The surface this nanobody covers is built mostly from beta strands and nearby loops, with a little helix, and it mixes greasy side chains with acidic ones. It belongs to the UPF0301 protein ERX46_10745 from Crocinitomicaceae. Nothing here was measured in a lab: the structures and the outcomes are all computed.

Target sequence: MAIDLSFENKRKPRKGRVLISDPFSKDDYFGRSVVYMCDYNSEGTFGFVLTNFLDIDLSEVAKNFPDVGANIGIGGPVQTENIFFIHTLGDGLPGSIEVDDGIYIGGDYDLLTEQLNDGTADPSKVRFFLGYSGWDPGQLEEEINRNNWIVAPVLNPLEIMDTSITDIWQRFMKREGKKYDILSRAPIDFNDN

Starting nanobody: QVQLQESGGGLVQAGGSLRLSCKASGISFSFSEVTWYRQAPGKERELVALINGLAVIKTVDSVKGRFTISRDNVQNTVYLEMNNLKPEDTAVYYCNAEKMLSGVEYWGQGTQVTVSS

Structure prediction before any mutation:
């Protein structure tokens, strides 16, 4: 029996799941990335790329943001001049919308910065992004059908909230089984024919 | 076609409260940036508060702590809860929605809020 190294999705997308990119994609933005889906419905999909960290502190680029060591990533190519965030602060940040399993999006930005400044919010429970990723209606389904992504659950909020983890894509691939672990170790040009 | 319908305006005494609603058809607010603006007579239209499709909320300093914006995705409605109203809050309040993926904007017709002393 030949070894089957096909990159093939087995799960339906839904909010609170991740998209794991094809190991051989050469896309500058999404290659070897993991995207957290914040919403998925008939209007489309939006989410954040978890794997594109910037080497800057958020206090360096955001007006009146406290110096609490908050790193920022690039969440996607849409509205890259705007700051977005996910968090596990629960009811502590009004206006937030729960995505899944205690992970929330948004809320009152000014209140968040006040709570970070006075220490009532734990900065390790918040993750910040410039921009977001968006798919038009039907677009994500087409990309999945072309095997550009596989869908995986988030089993523990720290899998997406812990910014000290720099190999997120490889961890999700390894979690999916031996085939995907092998694929994650291949060089990006391995499947060039 | 897209329609934004505002409601909840009226006459209220200073210190009172009102809740404005902006209900949409033809557009999903979970994929839109929704902004409340206001325009007092003889003044330029000014931003009051916004909530985007990723639920980031921003409120201008002049109404911070008194006004709260929120979204109900089931009703496809954005609210502006206005507390401790002051005569300077008197204005026509407008709902604006900008689709996050396309950038297309829509406006409501406005609702009058009048705060008497």
């Amino acid at each position: 029996m030949a070894i089957d190294l096909s990159f093939e999705n087995k799960r339906k997308p839904r909010k609170g799941r991740v998209l794991i990119s094809d190991p051989f994609s050469k896309d500058d933005y999404f290659g070897r990335s993991v995207v957290y889906m914040c919403d998925y419905n008939s209007e489309g999909t939006f989410g954040f790329v978890l794997t594109n960290f910037l080497d800057i502190d958020l206090s360096e680029v955001a007006k009146n943001f406290p110096d609490v060591g908050a790193n920022i990533g690039i969440g996607g190519p849409v509205q890259t001049e705007n700051i977005f965030f996910i968090h596990t602060l629960g009811d502590g940040l009004p206006g937030s919308i729960e995505v899944d399993d205690g992970i929330y999006i948004g809320g009152d930005y000014d209140l968040l910065t006040e709570q970070l400044n006075d220490g009532t919010a734990d900065p390790s429970k918040v993750r910040f992004f410039l921009g977001y990723s968006g798919w038009d209606p039907g677009q994500l389904e087409e990309e999945i059908n072309r095997n550009n992504w596989i869908v995986a659950p988030v089993l523990n909020p720290l899998e997406i909230m812990d910014t000290s983890i720099t190999d997120i894509w490889q961890r999700f691939m390894k979690r999916e089984g031996k085939k995907y672990d092998i694929l994650s170790r291949a060089p990006i040009d391995f499947n060039d024919n | 076609q897209v329609q934004l319908q505002e409601s909840g305006g009226g006459l209220v005494q200073a210190g009172g409260s009102l809740r404005l609603s902006c209900k949409a058809s033809g557009i999903s607010f979970s994929f839109s940036e929704v902004t409340w603006y206001r325009q007092a007579p003889g003044k330029e239209r000014e931003l009051v508060a916004l909530i985007n499709g990723l639920a980031v909320i921003k409120t201008v300093d002049s109404v911070k702590g008194r006004f709260t914006i929120s979204r109900d995705n089931v009703q496809n409605t954005v609210y502006l809860e206005m507390n401790n109203l002051k005569p300077e809050d008197t204005a026509v309040y407008y709902c604006n929605a900008e689709k996050m993926l396309s950038g297309v904007e829509y406006w409501g017709q406005g609702t009058q809020v009048t705060v008497s002393s």

Residues are numbered sequentially along each chain, with no antibody numbering scheme. Each trial makes one mutation in the template, meaning the best design so far, and is judged against it. The nanobody's three binding loops are CDR1, CDR2 and CDR3.

The first trial is S28D, in CDR1, where the binder's Ser28 rests against the target's Glu43. Does it do anything to binding at all?

Prediction: Yes, it strengthens it. Asp28 stays against Glu43 and adds a hydrogen bond to the target's Asn41, which may outweigh the cost of bringing two acids together. A few CDR2 contacts shift as well. S28D enters the template.

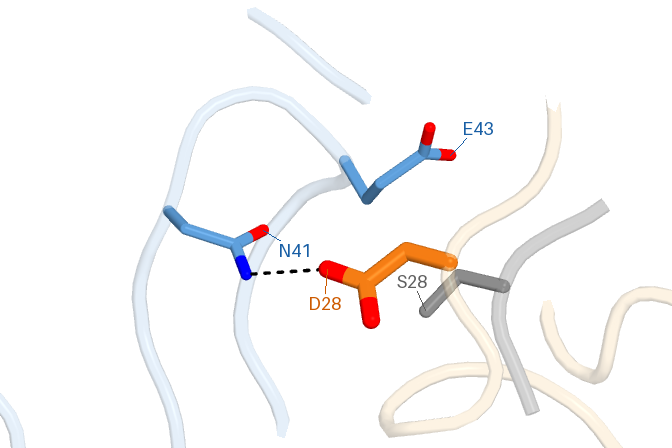
S28D beside the target's Asn41 and Glu43, with the old side chain gray, the new one orange and target residues blue. In every panel, a dashed line is a polar contact in that particular model; the text counts only contacts that most of the models share.

The binder's Leu54, in CDR2, sits in a hydrophobic pocket formed by the target's Cys38, Phe46, Phe48, Phe84, Ile105 and Tyr132. If you try L54Y, what do you anticipate?

Prediction: A large decline. The variant cannot be placed on the target with confidence, so there are no new contacts to read. Tyrosine may be too long here, or its hydroxyl may be buried without a partner.

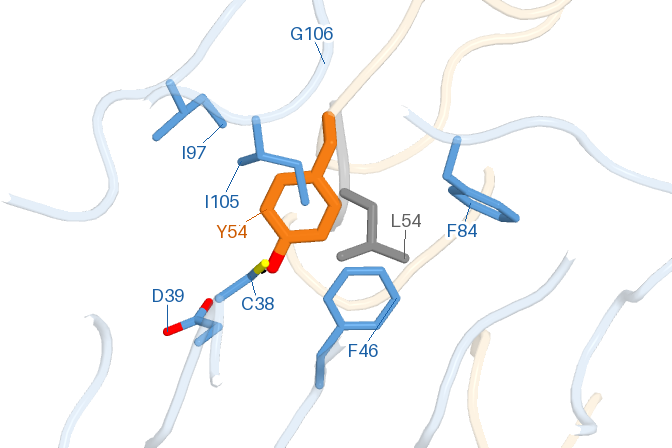
L54Y with the target's Cys38, Phe46, Phe84 and Ile105.

L54M puts a flexible, sulfur-containing side chain in place of the same pocket-bound leucine. Is it worth it?

Prediction: Not for binding; no real change is expected. Met54 touches the same target residues except Cys38, suggesting that one greasy side chain can stand in for another of similar volume. The template keeps Leu54.

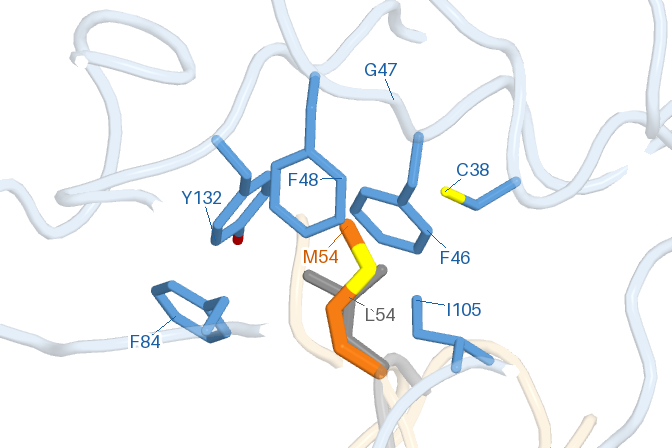
L54M with the target's Phe46, Phe48, Phe84, Ile105 and Tyr132.

The binder's Asp28 hydrogen-bonds to the target's Asn41 and touches Glu43. D28N keeps its shape but removes its charge. How does this variant compare with the template?

Prediction: It probably underperforms. Asn28 gains a backbone hydrogen bond to Glu43 but loses the bond to Asn41. Serine also lacks that bond, so the charged aspartate may be the better partner for Asn41. Asp28 stays.

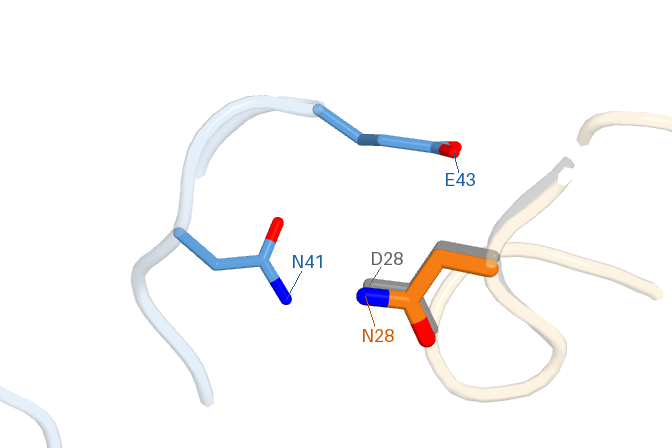
D28N with the target's Asn41 and Glu43.

In CDR3, the binder's Leu101 lies against the target's Phe46 and Gly134. Would the L101I variant bind more weakly than the template, or more strongly?

Prediction: Probably neither; they are roughly equal. Ile101 leaves Phe46, keeps Gly134, and reaches the target's Trp135 and Asp136. The exchange seems to be an even one, and Leu101 remains.

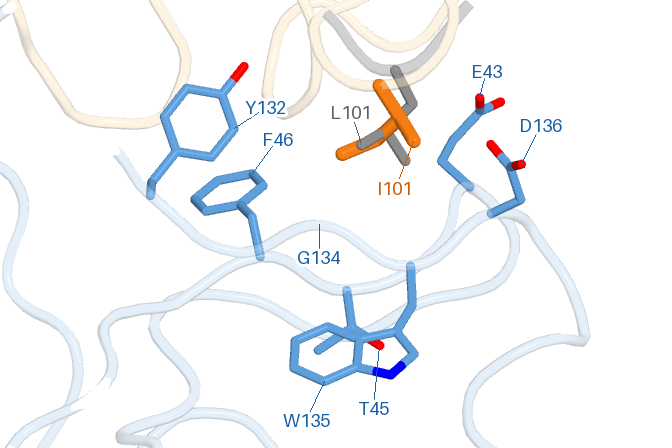
L101I with the target's Phe46, Gly134, Trp135 and Asp136.

The binder's Phe31, in CDR1, spreads over the target's Asp39, Asn41, Glu43, Gly44, Thr45 and Phe46. Which tag would you give F31W: better, worse or tie?

Prediction: Worse, by a wide margin. No reliable binding arrangement emerges. Tryptophan's broad, rigid double ring may not fit against this stretch of the target, and the mutation is dropped.

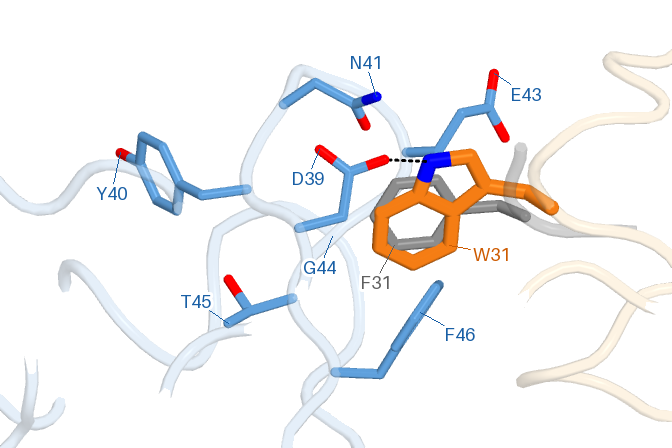
F31W with the target's residues from Asp39 to Phe46.

L54F returns to the binder's Leu54, surrounded by the target's three phenylalanines, Cys38, Ile105 and Tyr132. Does it have any effect on binding?

Prediction: Yes, it strengthens it. Phe54 keeps all those neighbors except Ile105, adds the target's Gly47, and forms a backbone-to-backbone hydrogen bond with Gly106. An aromatic ring probably fills this aromatic pocket more fully than leucine or methionine. Since tyrosine differs only by its hydroxyl, that group is the likely culprit in L54Y. L54F joins the template.

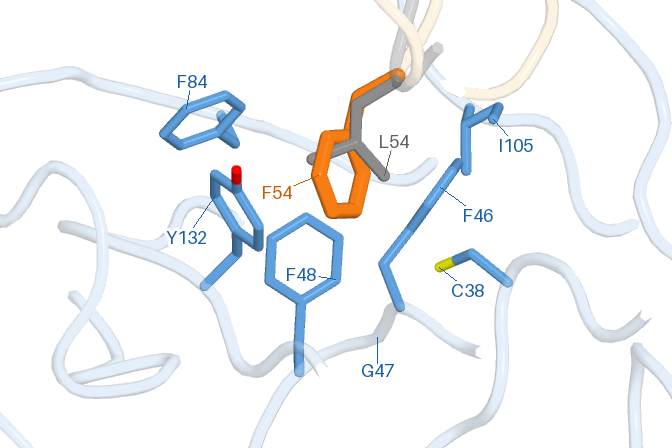
L54F with the target's Cys38, Phe46, Gly47, Phe48, Phe84 and Tyr132.

Nearby in CDR2, the binder's Asn52 only grazes the target's Phe84. What would you expect from the much larger side chain of N52W?

Prediction: A steep decline. The modelled complex becomes too uncertain to interpret. A light contact need not mean spare room, and tryptophan may crowd the target or distort CDR2. Asn52 is retained.

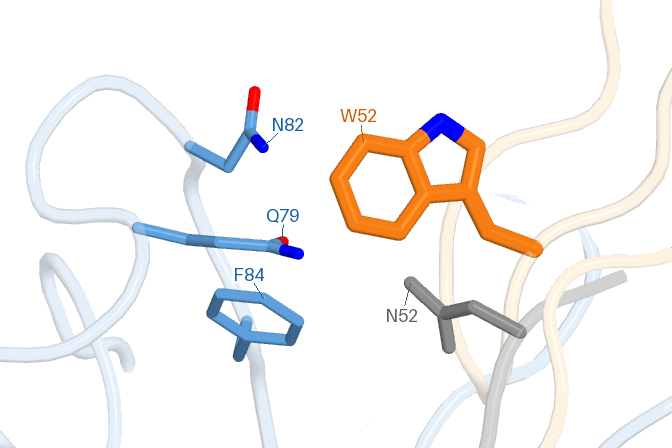
N52W with the target's Gln79, Asn82 and Phe84.

The binder's Ile57, also in CDR2, touches the target's Gly95 and Gly107, and its backbone hydrogen-bonds to that of Gly107. Is I57L worth making?

Prediction: Probably not; binding is expected to fall sharply. The variant finds no dependable position on the target. Isoleucine branches right next to the backbone, which favors an extended chain, so leucine may support the backbone pairing less well. Ile57 stays.

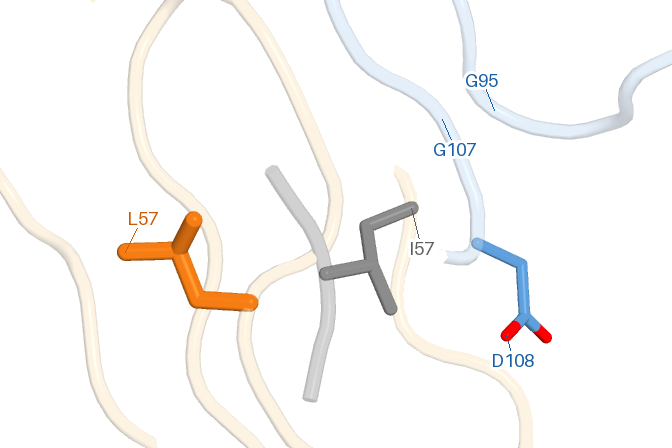
I57L, laid onto the template's pose, with the target's Gly95, Gly107 and Asp108.

F31E replaces the binder's ring that covers the target's Asp39, Asn41 and Glu43 through Phe46 with an acid. How does it measure up to the template?

Prediction: It probably underperforms badly. Glu31 still touches Asn41, Glu43 and Phe46, but its negative charge lies close to both Asp39 and Glu43. Repulsion is the likely cause, and the mutation is discarded.

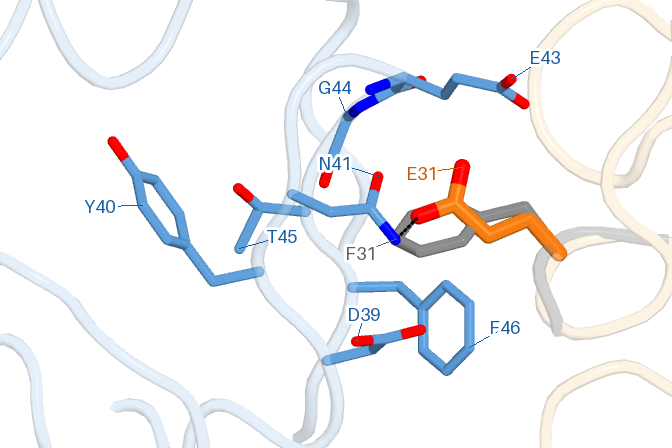
F31E with the target's Asp39, Asn41, Glu43 and Phe46.

The binder's Phe54 contacts the target's Cys38, Phe46, Gly47, Phe48, Phe84 and Tyr132, with a backbone bond to Gly106. Would F54I bind more weakly or more strongly?

Prediction: Much more weakly, most likely. No trustworthy complex is obtained. Leucine and methionine are tolerated here, so losing the ring is probably not the whole story; isoleucine's early branch may be the wrong shape for the pocket. Phe54 stays.

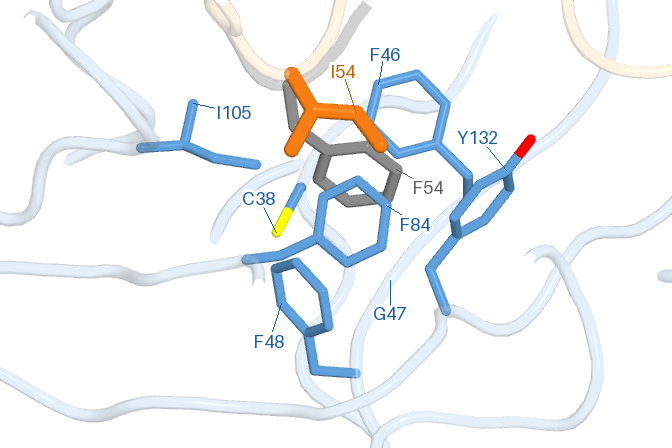
F54I with the target's Cys38, Phe46, Phe48, Phe84 and Tyr132.

F31P swaps the binder's Phe31, with its broad contact from the target's Asp39 to Phe46, for a small ring tied into the backbone. Is it better, worse or a tie?

Prediction: Better. Pro31 touches only Glu43 and Phe46, and the binder's Asp28 loses its contacts with Asn41 and Glu43. Meanwhile, the binder's Leu101 gains the target's Val78, Trp135 and Asp136. The local contacts do not explain the gain; proline may stiffen CDR1 or let the nanobody settle differently. F31P is carried forward.

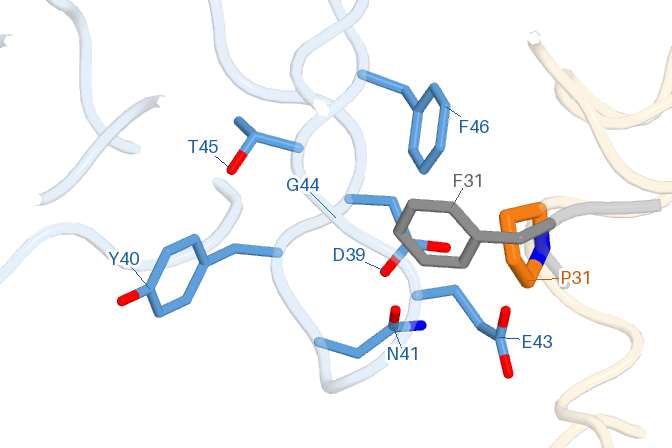
F31P with the target's Glu43 and Phe46 and their neighbors.

In this template the binder's Lys99, in CDR3, forms a salt bridge with the target's Glu43. Does reversing its charge with K99D do anything to binding?

Prediction: Yes, it weakens it greatly. Asp99 makes no lasting contact with the target. The likely cost is a lost salt bridge, compounded by extra negative charge facing an acidic surface. Lys99 is kept.

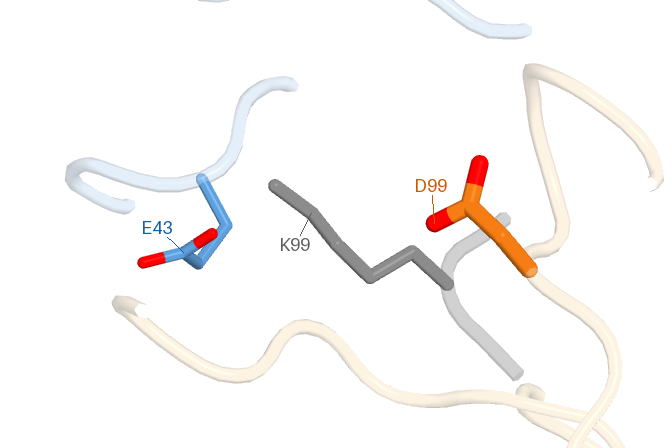
K99D with the target's Glu43.

The binder's Pro31 rests on the target's Glu43 and Phe46. If you try P31R, what outcome do you anticipate?

Prediction: An improvement. Arg31 keeps both contacts, forms a salt bridge with the target's Asp39, and hydrogen-bonds to Asn41 and to the backbone of Glu43 and Gly44. A positive side chain rich in hydrogen-bond donors appears to suit the patch where glutamate fares poorly. The template now carries Arg31.

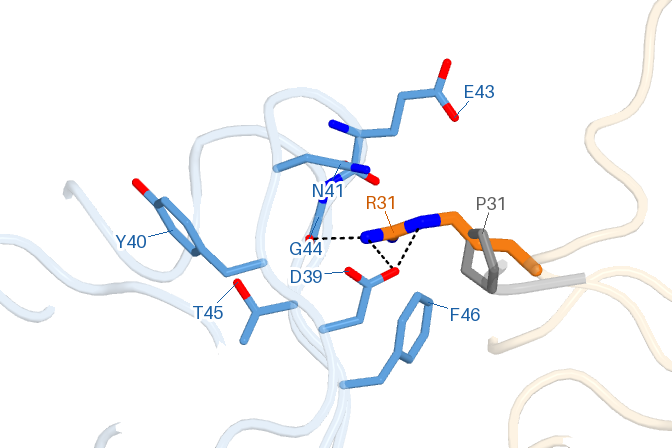
P31R with the target's Asp39, Asn41, Glu43, Gly44 and Phe46.

R31G removes that side chain from the binder, including the groups that bond to the target's Asp39, Asn41, Glu43 and Gly44. Is it worth it?

Prediction: Probably not; binding is expected to fall. Gly31 only brushes Glu43 and Phe46, and the binder's Leu101 loses some contacts too. Glycine offers neither arginine's polar bonds nor proline's rigidity, which may explain the drop. Arg31 remains.

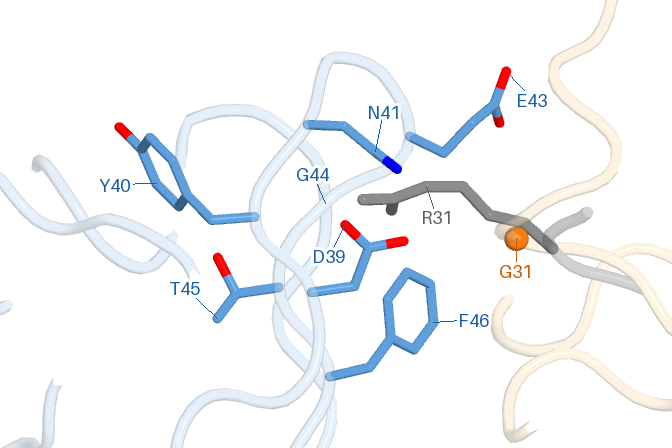
R31G with the target's Asp39, Asn41, Glu43 and Phe46.

In CDR2, the binder's Ala55 touches the target's Ile97 and pairs its backbone with Gly107. How does A55G compare with the template?

Prediction: It probably falls far short. Gly55 keeps the backbone bond but loses Ile97, and the binder's Arg31 and Leu101 each lose a hydrogen bond. The methyl group probably both fills a small hydrophobic space and steadies the loop. Ala55 stays.

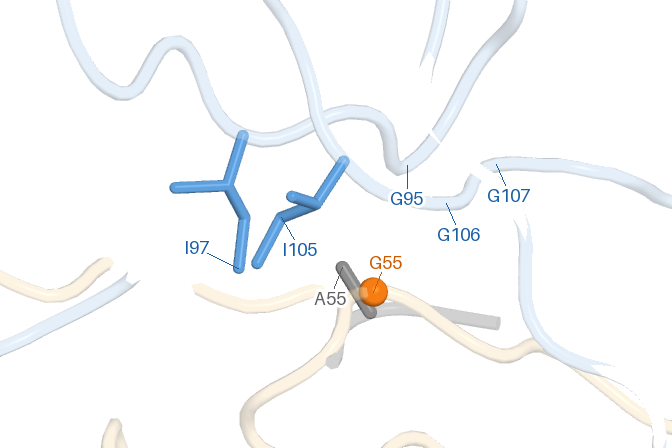
A55G with the target's Ile97, Ile105 and Gly107.

The binder's Leu101 now touches the target's Phe46, Val78, Tyr132, Gly134 and Trp135, with a backbone hydrogen bond to Tyr132. Would L101F bind more weakly or more strongly?

Prediction: More weakly, most likely. Phe101 keeps Val78, Gly134 and the hydrogen bond and gains Asp136, but no longer lies against the target's three aromatic residues. This site seems to accommodate leucine or isoleucine more readily than a rigid ring. Leu101 is retained.

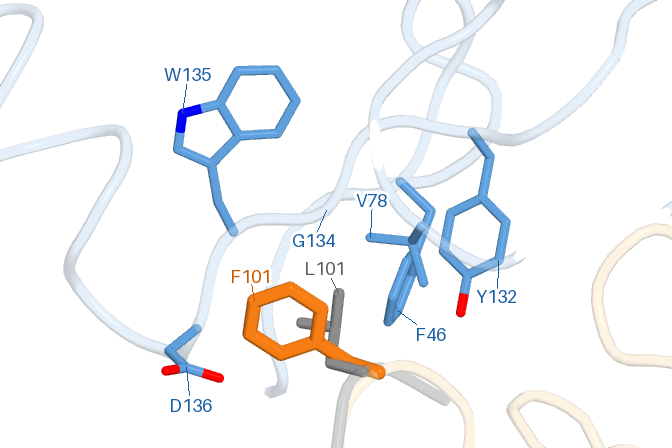
L101F with the target's Phe46, Val78, Tyr132, Gly134 and Trp135.

R31N puts a short, neutral amide in place of the binder's Arg31, which has a salt bridge to the target's Asp39 and hydrogen bonds to Asn41, Glu43 and Gly44. Better, worse or tie?

Prediction: Tie. Asn31 hydrogen-bonds to Asp39 and Asn41 and still touches Glu43 and Phe46, while a few contacts are added elsewhere. Well-placed hydrogen bonds apparently serve about as well as a positive charge. The template keeps Arg31.

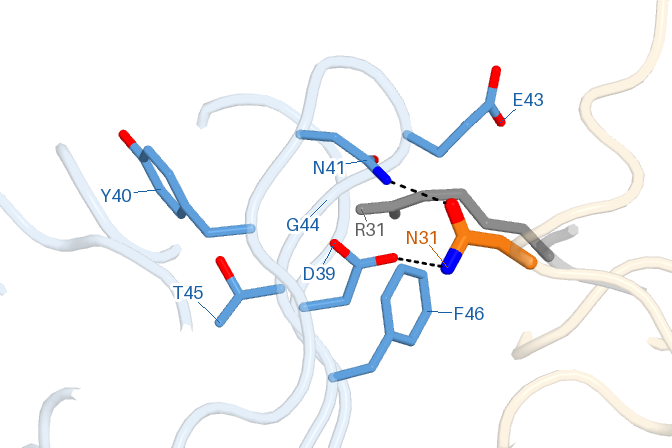
R31N with the target's Asp39, Asn41, Glu43 and Phe46.

The best design overall carries S28D, F31R (by way of proline) and L54F. It is predicted to bind far better than the starting nanobody, with a confidently modelled interface.

Final nanobody: QVQLQESGGGLVQAGGSLRLSCKASGIDFSRSEVTWYRQAPGKERELVALINGFAVIKTVDSVKGRFTISRDNVQNTVYLEMNNLKPEDTAVYYCNAEKMLSGVEYWGQGTQVTVSS

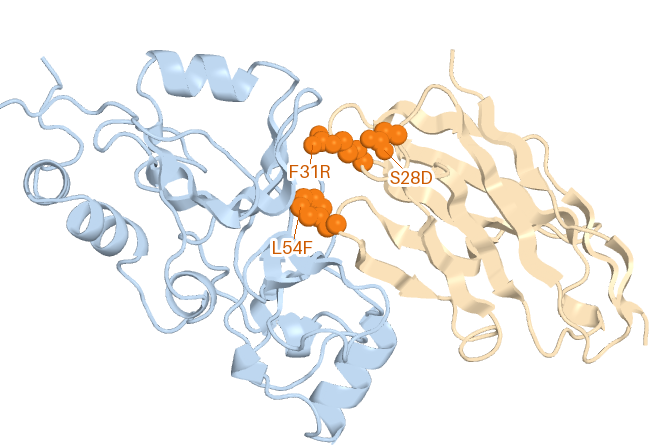
The whole final complex, with the target pale blue, the binder pale orange and side chains that differ from the start as orange spheres.

What does this target want? In its hydrophobic pocket, the predictions favor phenylalanine at binder position 54, tolerate leucine or methionine, and strongly disfavor tyrosine and isoleucine. Around it, they favor keeping the binder's Ala55 and Ile57, which pair with the target's backbone near Gly107, and avoiding tryptophan at 52. At binder position 101, a medium aliphatic side chain is preferred to phenylalanine.

Facing the target's acidic Asp39 and Glu43, the predictions favor a hydrogen-bond donor such as arginine or asparagine at binder position 31. Proline there beats the original phenylalanine, while tryptophan and glycine are best avoided, as are glutamate at 31 and aspartate in place of Lys99. The binder's Asp28 is the exception among the acids, and a tentative one: it is favored in the earlier templates, but in the final model it has lost its hydrogen bond and sits near the like charge of Glu43.